Nanobody design against an SPW repeat-containing protein

The target is an SPW repeat-containing protein from Sphingobacteriaceae.

Target sequence (possibly a single domain): MKRPISRKAHGIADWTYIPLTALAPELLHFKNDKKPATLARLMAAAMLGSALVTRSEWGLFKYMPFKAHLGADIALGAVSLLAPWFGKFSDNAAARNTFLVIGLSGIVIGGLLTQRKEM

Starting nanobody, numbered sequentially along the chain: QVQLVESGGGLVQAGGSLRLSCAASGRTSSIRVMGWFRQAPGKEREIVGAIYGSSGSIYYADSVRGRVTISRDYAQNTVYLQMNSLKPEDTAVYYCAAIGPPPQYDVEDEKDYHYWGQGTQVTVSS

The predicted pose of the binder on its target:
Amino acid sequence: MKRPISRKAHGIADWTYIPLTALAPELLHFKNDKKPATLARLMAAAMLGSALVTRSEWGLFKYMPFKAHLGADIALGAVSLLAPWFGKFSDNAAARNTFLVIGLSGIVIGGLLTQRKEM
Amino acid sequence: QVQLVESGGGLVQAGGSLRLSCAASGRTSSIRVMGWFRQAPGKEREIVGAIYGSSGSIYYADSVRGRVTISRDYAQNTVYLQMNSLKPEDTAVYYCAAIGPPPQYDVEDEKDYHYWGQGTQVTVSS
């Protein structure tokens, strides 16, 4: 099975990752490091916006093709992977590891595991 | 492994300003956070603020927010505490402290700070 995750199942992952990304600074104890904390909240807002406008079972406004949503997931994943070094917080292990996990998850799920069939 | 030396303390009139310095030496590349604490007579030591090593993010305790500024000279491994609008209640011994490379830490918790300076007295007269 090359791509086991349906569009519907992918939306569950989106809606799980959004609140976890937004609250990661509190949950993983880096809220006082304002740069990664703010970036995590901005990433969550971008993920929420993408989820709301996507033509999927979980989208509200359904303007954006699902393939474009997967492209956005990959782009945000790449930003997340690079952020600890470009944002100069790679020495903060909690924040760094959080962004690495979110980034890798976005690229793998969005780029490799999710079916690209449109609604 | 890391030595911290504070300077700049002294006597100042209420409403005045004072700039404290903390020079770090030794294995300074291992420092993740540098912080300022203070201990007034008869009180427990409390956080004033802290600065993250690479990111430069700064935390300020609510009791001093708006009146202090923390800054850093990366070339000299020195952190500064600029205090303005000083009040007699700011009278305390001020300590520089640093967190090494733990996996996680809380910049407000003095137990997470591994290295401490000797302290410098700040006295604010009315």

All structures and binding outcomes here are computed predictions, not measurements.

1. The sequence containing Ser54Asp is predicted to bind the target more loosely than the starting nanobody, which is the initial working design. In CDR2, Ser54 rests against target Lys88 and hydrogen bonds to target Asp91 through both side chain and backbone. The mutant has no reliable pose. Aspartate probably suits the site poorly because it replaces a hydrogen bond donor with a negative charge beside Asp91.

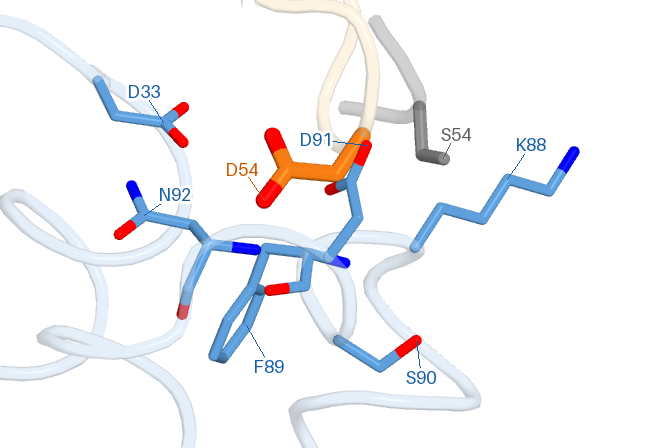
Ser54Asp overlaid on the earlier pose near Lys88 and Asp91, with the old side chain gray, the new one orange and target residues blue. Each close-up shows one of several predicted models, with close polar atoms joined by dashes; the text goes by what most predictions agree on, which may be fewer bonds.

2. Carrying Glu108Ala, the binder forms a weaker predicted interaction than the working design does. Glu108, in CDR3, hydrogen bonds to Asn32 in a target loop. Alanine's methyl group cannot make that bond, which may be why the mutant cannot be placed on the target with confidence.

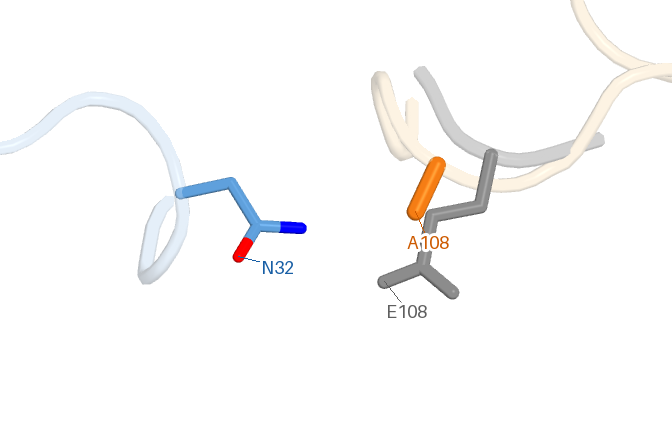
Glu108Ala, shown with target Asn32.

3. Taken alone, the Tyr52Gln mutant is expected to bind far less tightly than the working design. Tyr52, in CDR2, lies against target Asn32 and Asp33 and hydrogen bonds to the Asp33 backbone. With glutamine, the pose is uncertain. An amide can still form hydrogen bonds, so the missing feature is likely the ring's broad, rigid surface or its reach.

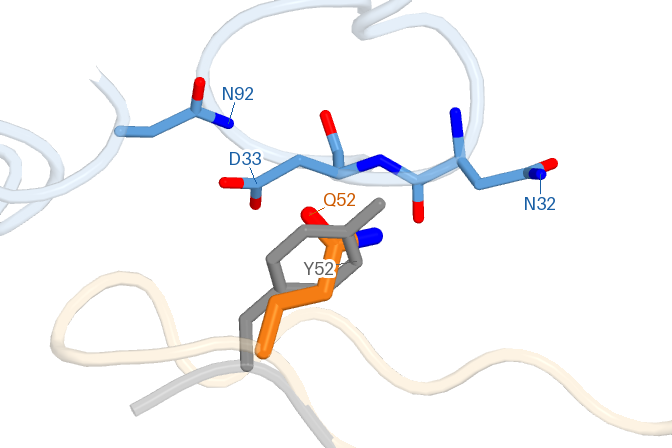
Tyr52Gln overlaid on the earlier pose, with target Asn32, Asp33 and Asn92.

4. Ser57Trp on the binder sends predicted binding sharply down against the working design. Ser57, in CDR2, nestles against target Asp33 and Lys34, hydrogen bonding to Asp33 and to the backbone of Lys34 and Lys35, where a loop meets a helix. No dependable pose emerges with tryptophan, whose bulk seems ill suited to such a close polar fit.

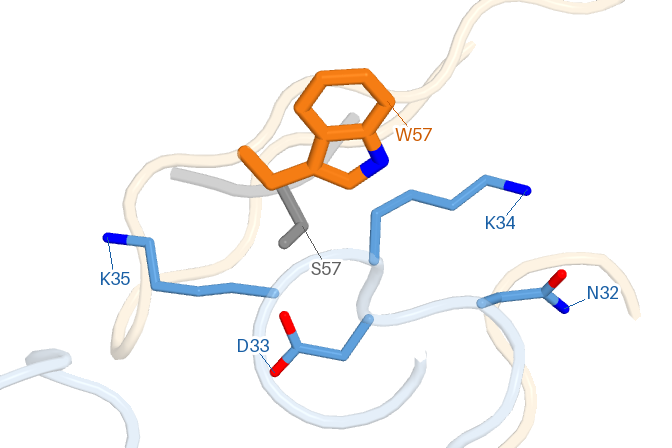
Ser57Trp beside target Asp33, Lys34 and Lys35.

5. Relative to the working design, Ser55Leu makes the nanobody a poorer binder in the prediction. Ser55, in CDR2, bridges two stretches of the target: its side chain hydrogen bonds to Asp33 and touches Phe89, while its backbone bonds to Lys35 and to the Lys88 backbone. The mutant's placement is unresolved. Leucine offers Asp33 no hydroxyl, and its size may also disturb the backbone bonds.

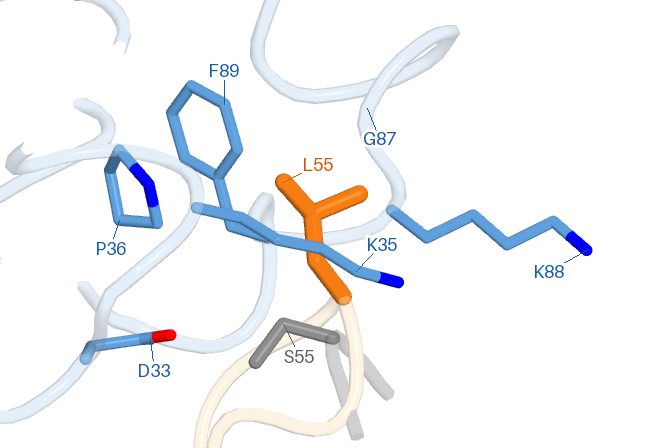
Ser55Leu overlaid on the earlier pose, among target Asp33, Lys35, Lys88 and Phe89.

6. Gln104Gly is predicted to be unfavorable for binding. In the working design, Gln104 of CDR3 hydrogen bonds to the backbone of Leu28, a helical residue of the target. The glycine mutant lacks a trustworthy pose. Removing the side chain presumably leaves nothing to reach this patch, and it may loosen CDR3 too.

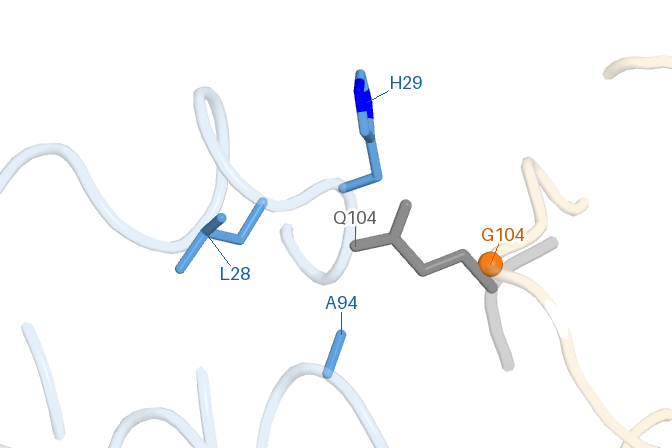
Gln104Gly with target Leu28, His29 and Ala94.

7. The sequence containing Pro103Asp is predicted to bind about as tightly as the working design. Pro103, in CDR3, only grazes target Ala93 and Ala94, whereas aspartate settles against Ala93. An alanine side chain offers a carboxylate no polar partner, so the closer contact may be worth little. The working design keeps proline.

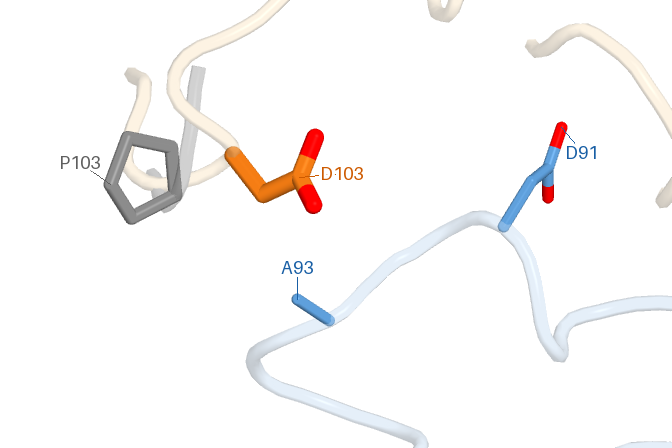
Pro103Asp near target Asp91 and Ala93.

8. Carrying Ser54Gln, the binder forms a stronger predicted interaction than the working design does. Like serine, glutamine leans on target Lys88 and bonds to Asp91 through its own backbone. In place of serine's side-chain bond to Asp91, it packs against that residue and hydrogen bonds to Ser90 and to the backbone of Ser90 and Asp91. A long, neutral amide appears to engage more of this loop. Elsewhere, binder Ser55 loses contact with target Phe89, and binder Gln104 loses its bond to target Leu28. The edit joins the working design.

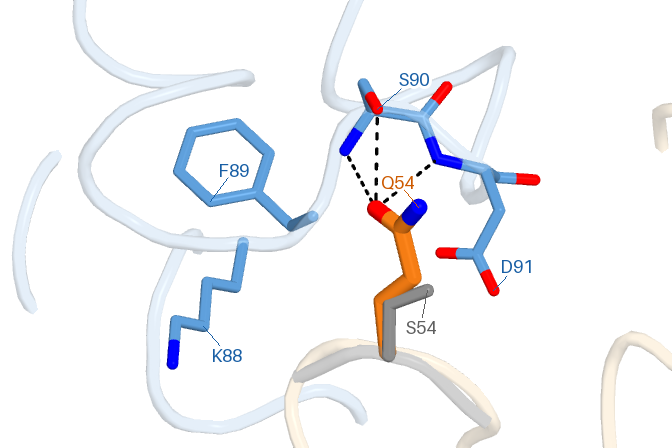
Ser54Gln alongside target Lys88, Phe89, Ser90 and Asp91.

9. On its own, the Ser57Tyr edit is expected to leave binding far weaker than in the working design. Serine's bonds to target Asp33 and the Lys34 and Lys35 backbone give way to an uncertain pose. Tyrosine retains a hydroxyl, but carries it at the far end of a ring, probably well beyond those partners.

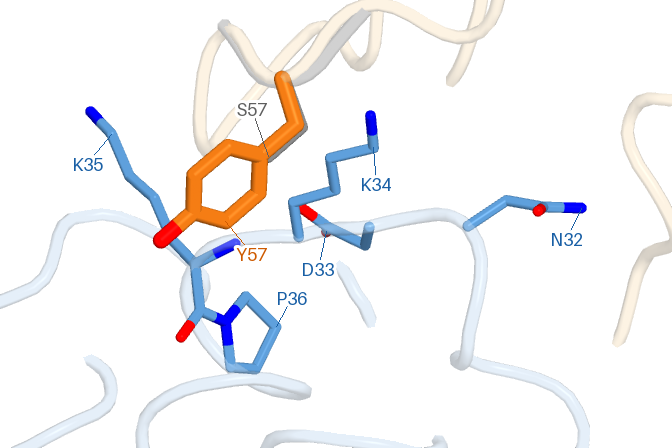
Ser57Tyr overlaid on the earlier pose, with target Asp33, Lys34 and Lys35.

10. With Ser57Glu on the binder, computed binding falls far below that of the working design, and no convincing pose is found. The neighboring target Lys34 and Lys35 might seem to invite an acid, but serine bonds to their backbone rather than their charged tips. Glutamate is likely too long, and it would also bring a like charge toward target Asp33.

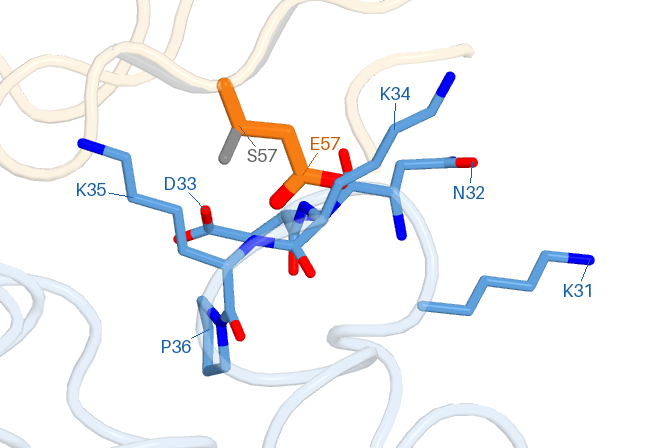
Ser57Glu among target Lys31, Asp33, Lys34 and Lys35.

11. Compared with the working design, Ser55Ala gives a poorer predicted binder. Ser55 bonds to target Asp33, Lys35 and Lys88 and rests on Lys35. The mutant adopts a different pose, in which Ala55 has no consistent contact with the target. Since small alanine and larger leucine both lose ground, the hydroxyl that bonds to Asp33 is probably what matters.

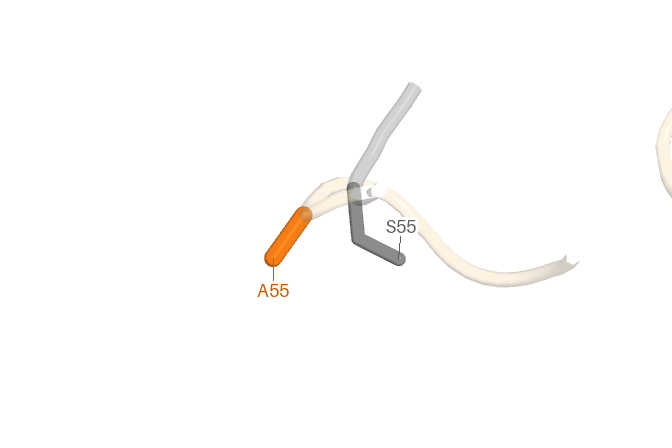
Ser55Ala with the earlier binder overlaid on the new pose, and no target residue near enough to draw.

12. Gln104Met is predicted to be favorable for binding. In the working design, Gln104 now merely brushes target Leu28 and His29. Methionine packs against both, and neighboring binder Pro103 gains a backbone-to-backbone hydrogen bond with target Ala94. A flexible, nonpolar side chain plausibly fits the leucine and histidine surfaces better than an amide that has lost its partner. Met104 is carried forward with Gln54.

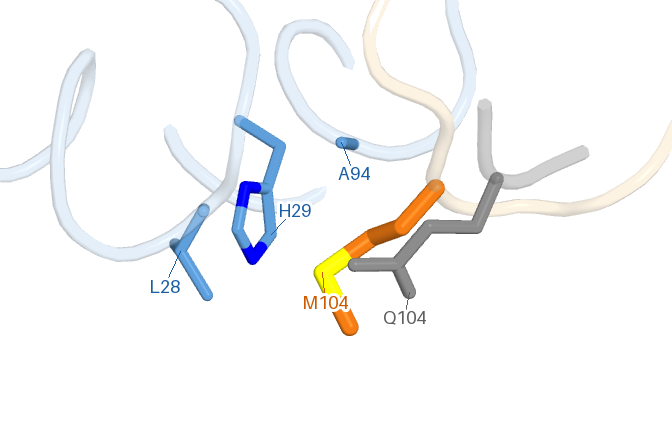
Gln104Met with target Leu28, His29 and Ala94.

13. The sequence containing the reversion Gln54Ser is predicted to bind much more loosely than the working design. Serine still hydrogen bonds to target Asp91, but it gives up glutamine's packing there and its bonds to Ser90 and the loop backbone. Glutamine's reach thus appears to remain important with Met104 in place.

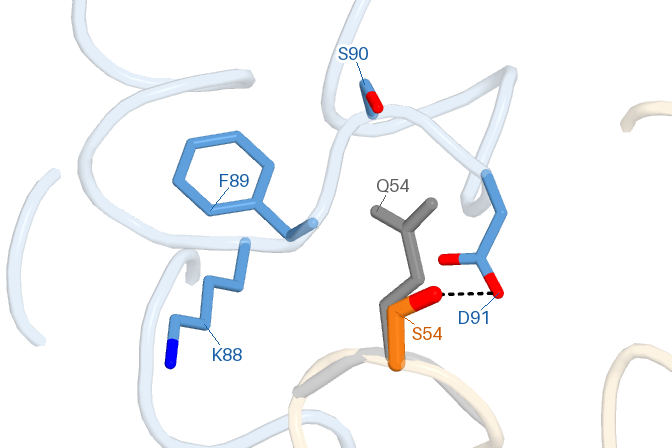
Gln54Ser beside target Lys88, Ser90 and Asp91.

14. Carrying Ser57Asn, the binder forms a far weaker modelled interaction than the working design does. Asparagine is neutral, polar and only modestly larger than serine, yet the fit against target Asp33, Lys34 and Lys35 is replaced by an unreliable pose. Tryptophan, tyrosine, glutamate and asparagine all exceed serine in size, which suggests that space and exact hydroxyl placement govern this position.

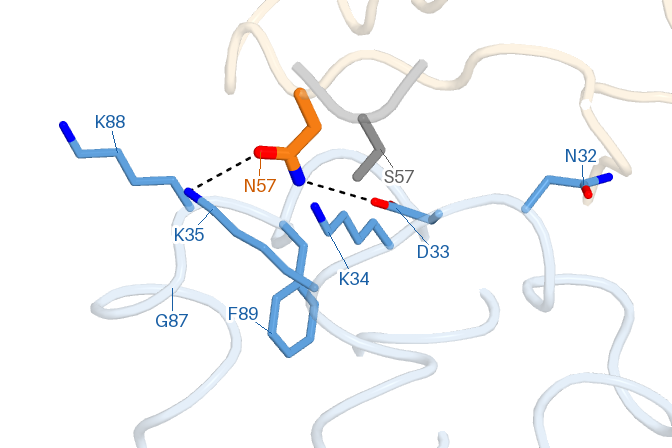
Ser57Asn near target Asp33, Lys34, Lys35 and Lys88.

15. Taken alone, the Gln54Thr mutant is expected to bind much less tightly than the working design. Threonine hydrogen bonds to target Asp91 and the Lys88 backbone, and it packs against Asp91. However, glutamine's bonds to Ser90 and to the backbone of Ser90 and Asp91 disappear, as does the bond from the binder's own backbone. Like serine, threonine seems too short to substitute for the amide.

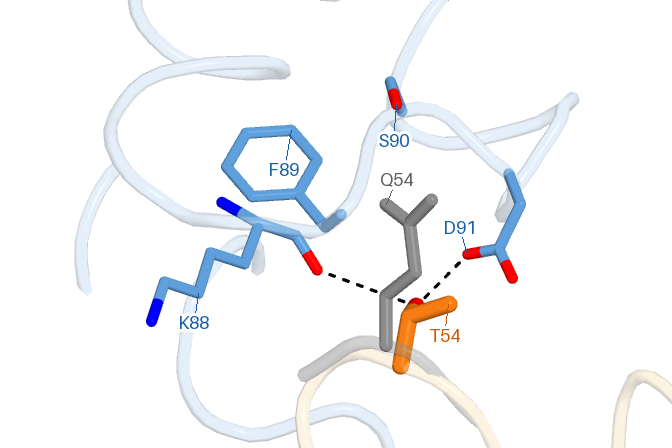
Gln54Thr with target Lys88, Phe89, Ser90 and Asp91.

16. Pro102Ala on the binder moves predicted binding up from the working design. Pro102, in CDR3, makes no lasting contact with the target, and alanine only skims target Ala93. Binder Met104, though, gains packing against target Ala94. The benefit may be indirect, with removal of the proline ring letting CDR3 settle closer. Ala102 enters the working design.

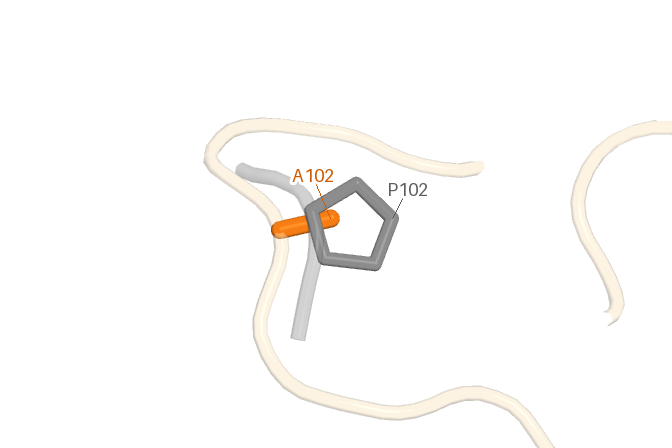
Pro102Ala, with no target residue close enough to draw.

17. Relative to the working design, Tyr59Trp makes the nanobody a poorer predicted binder. Either ring at this CDR2 position lies against target Asn32, but in the mutant, binder Ser57 no longer packs on target Lys34. The larger indole may nudge that sensitive serine out of place. Tyr59 stays.

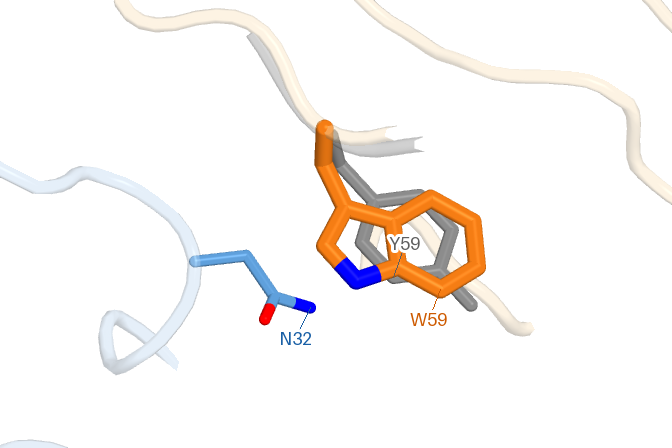
Tyr59Trp beside target Asn32.

The best design overall carries Ser54Gln + Pro102Ala + Gln104Met. It is predicted to bind far better than the starting nanobody, and its interface is modelled with confidence.

Final sequence: QVQLVESGGGLVQAGGSLRLSCAASGRTSSIRVMGWFRQAPGKEREIVGAIYGQSGSIYYADSVRGRVTISRDYAQNTVYLQMNSLKPEDTAVYYCAAIGPAPMYDVEDEKDYHYWGQGTQVTVSS

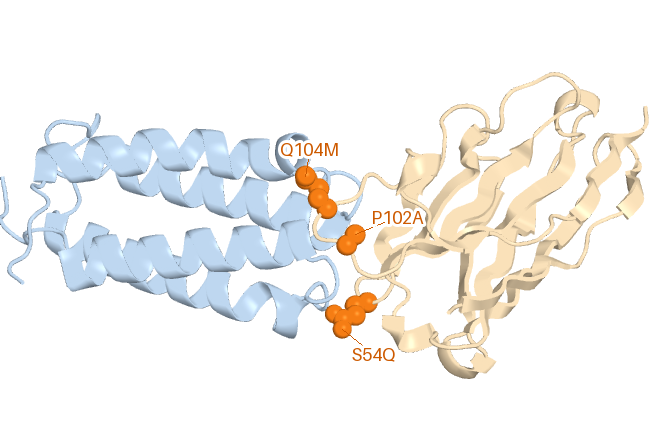
The whole final complex, with the target pale blue, the binder pale orange and the side chains that differ from the start as orange spheres.

The predictions favor a binder whose CDR2 spans two largely polar stretches of the target, Asn32 to Lys35 and Lys88 to Asp91. On the first, they favor small hydroxyl side chains at binder positions 55 and 57, both bonding to target Asp33. Binder Tyr52 and Tyr59 supply aromatic surface around target Asn32, which also takes a hydrogen bond from binder Glu108 and packs against binder Val107. On the second stretch, they favor glutamine at binder position 54, long enough to bond to target Ser90 and the loop backbone. Arg32 of the binder's CDR1 also engages target Asp91, although neither it nor Val107 is varied here.

In CDR3, the predictions favor nonpolar methionine at 104, covering target Leu28, His29 and Ala94, with alanine in place of proline at 102. Position 103 tolerates aspartate in the starting design, but its backbone bonds to target Ala94 in the final one. They disfavor enlarging Ser57, removing the hydroxyl at 55, and placing a short or acidic side chain at 54. Glutamine at 52, tryptophan at 59 and stripping the side chains at 104 or 108 are also expected to weaken binding.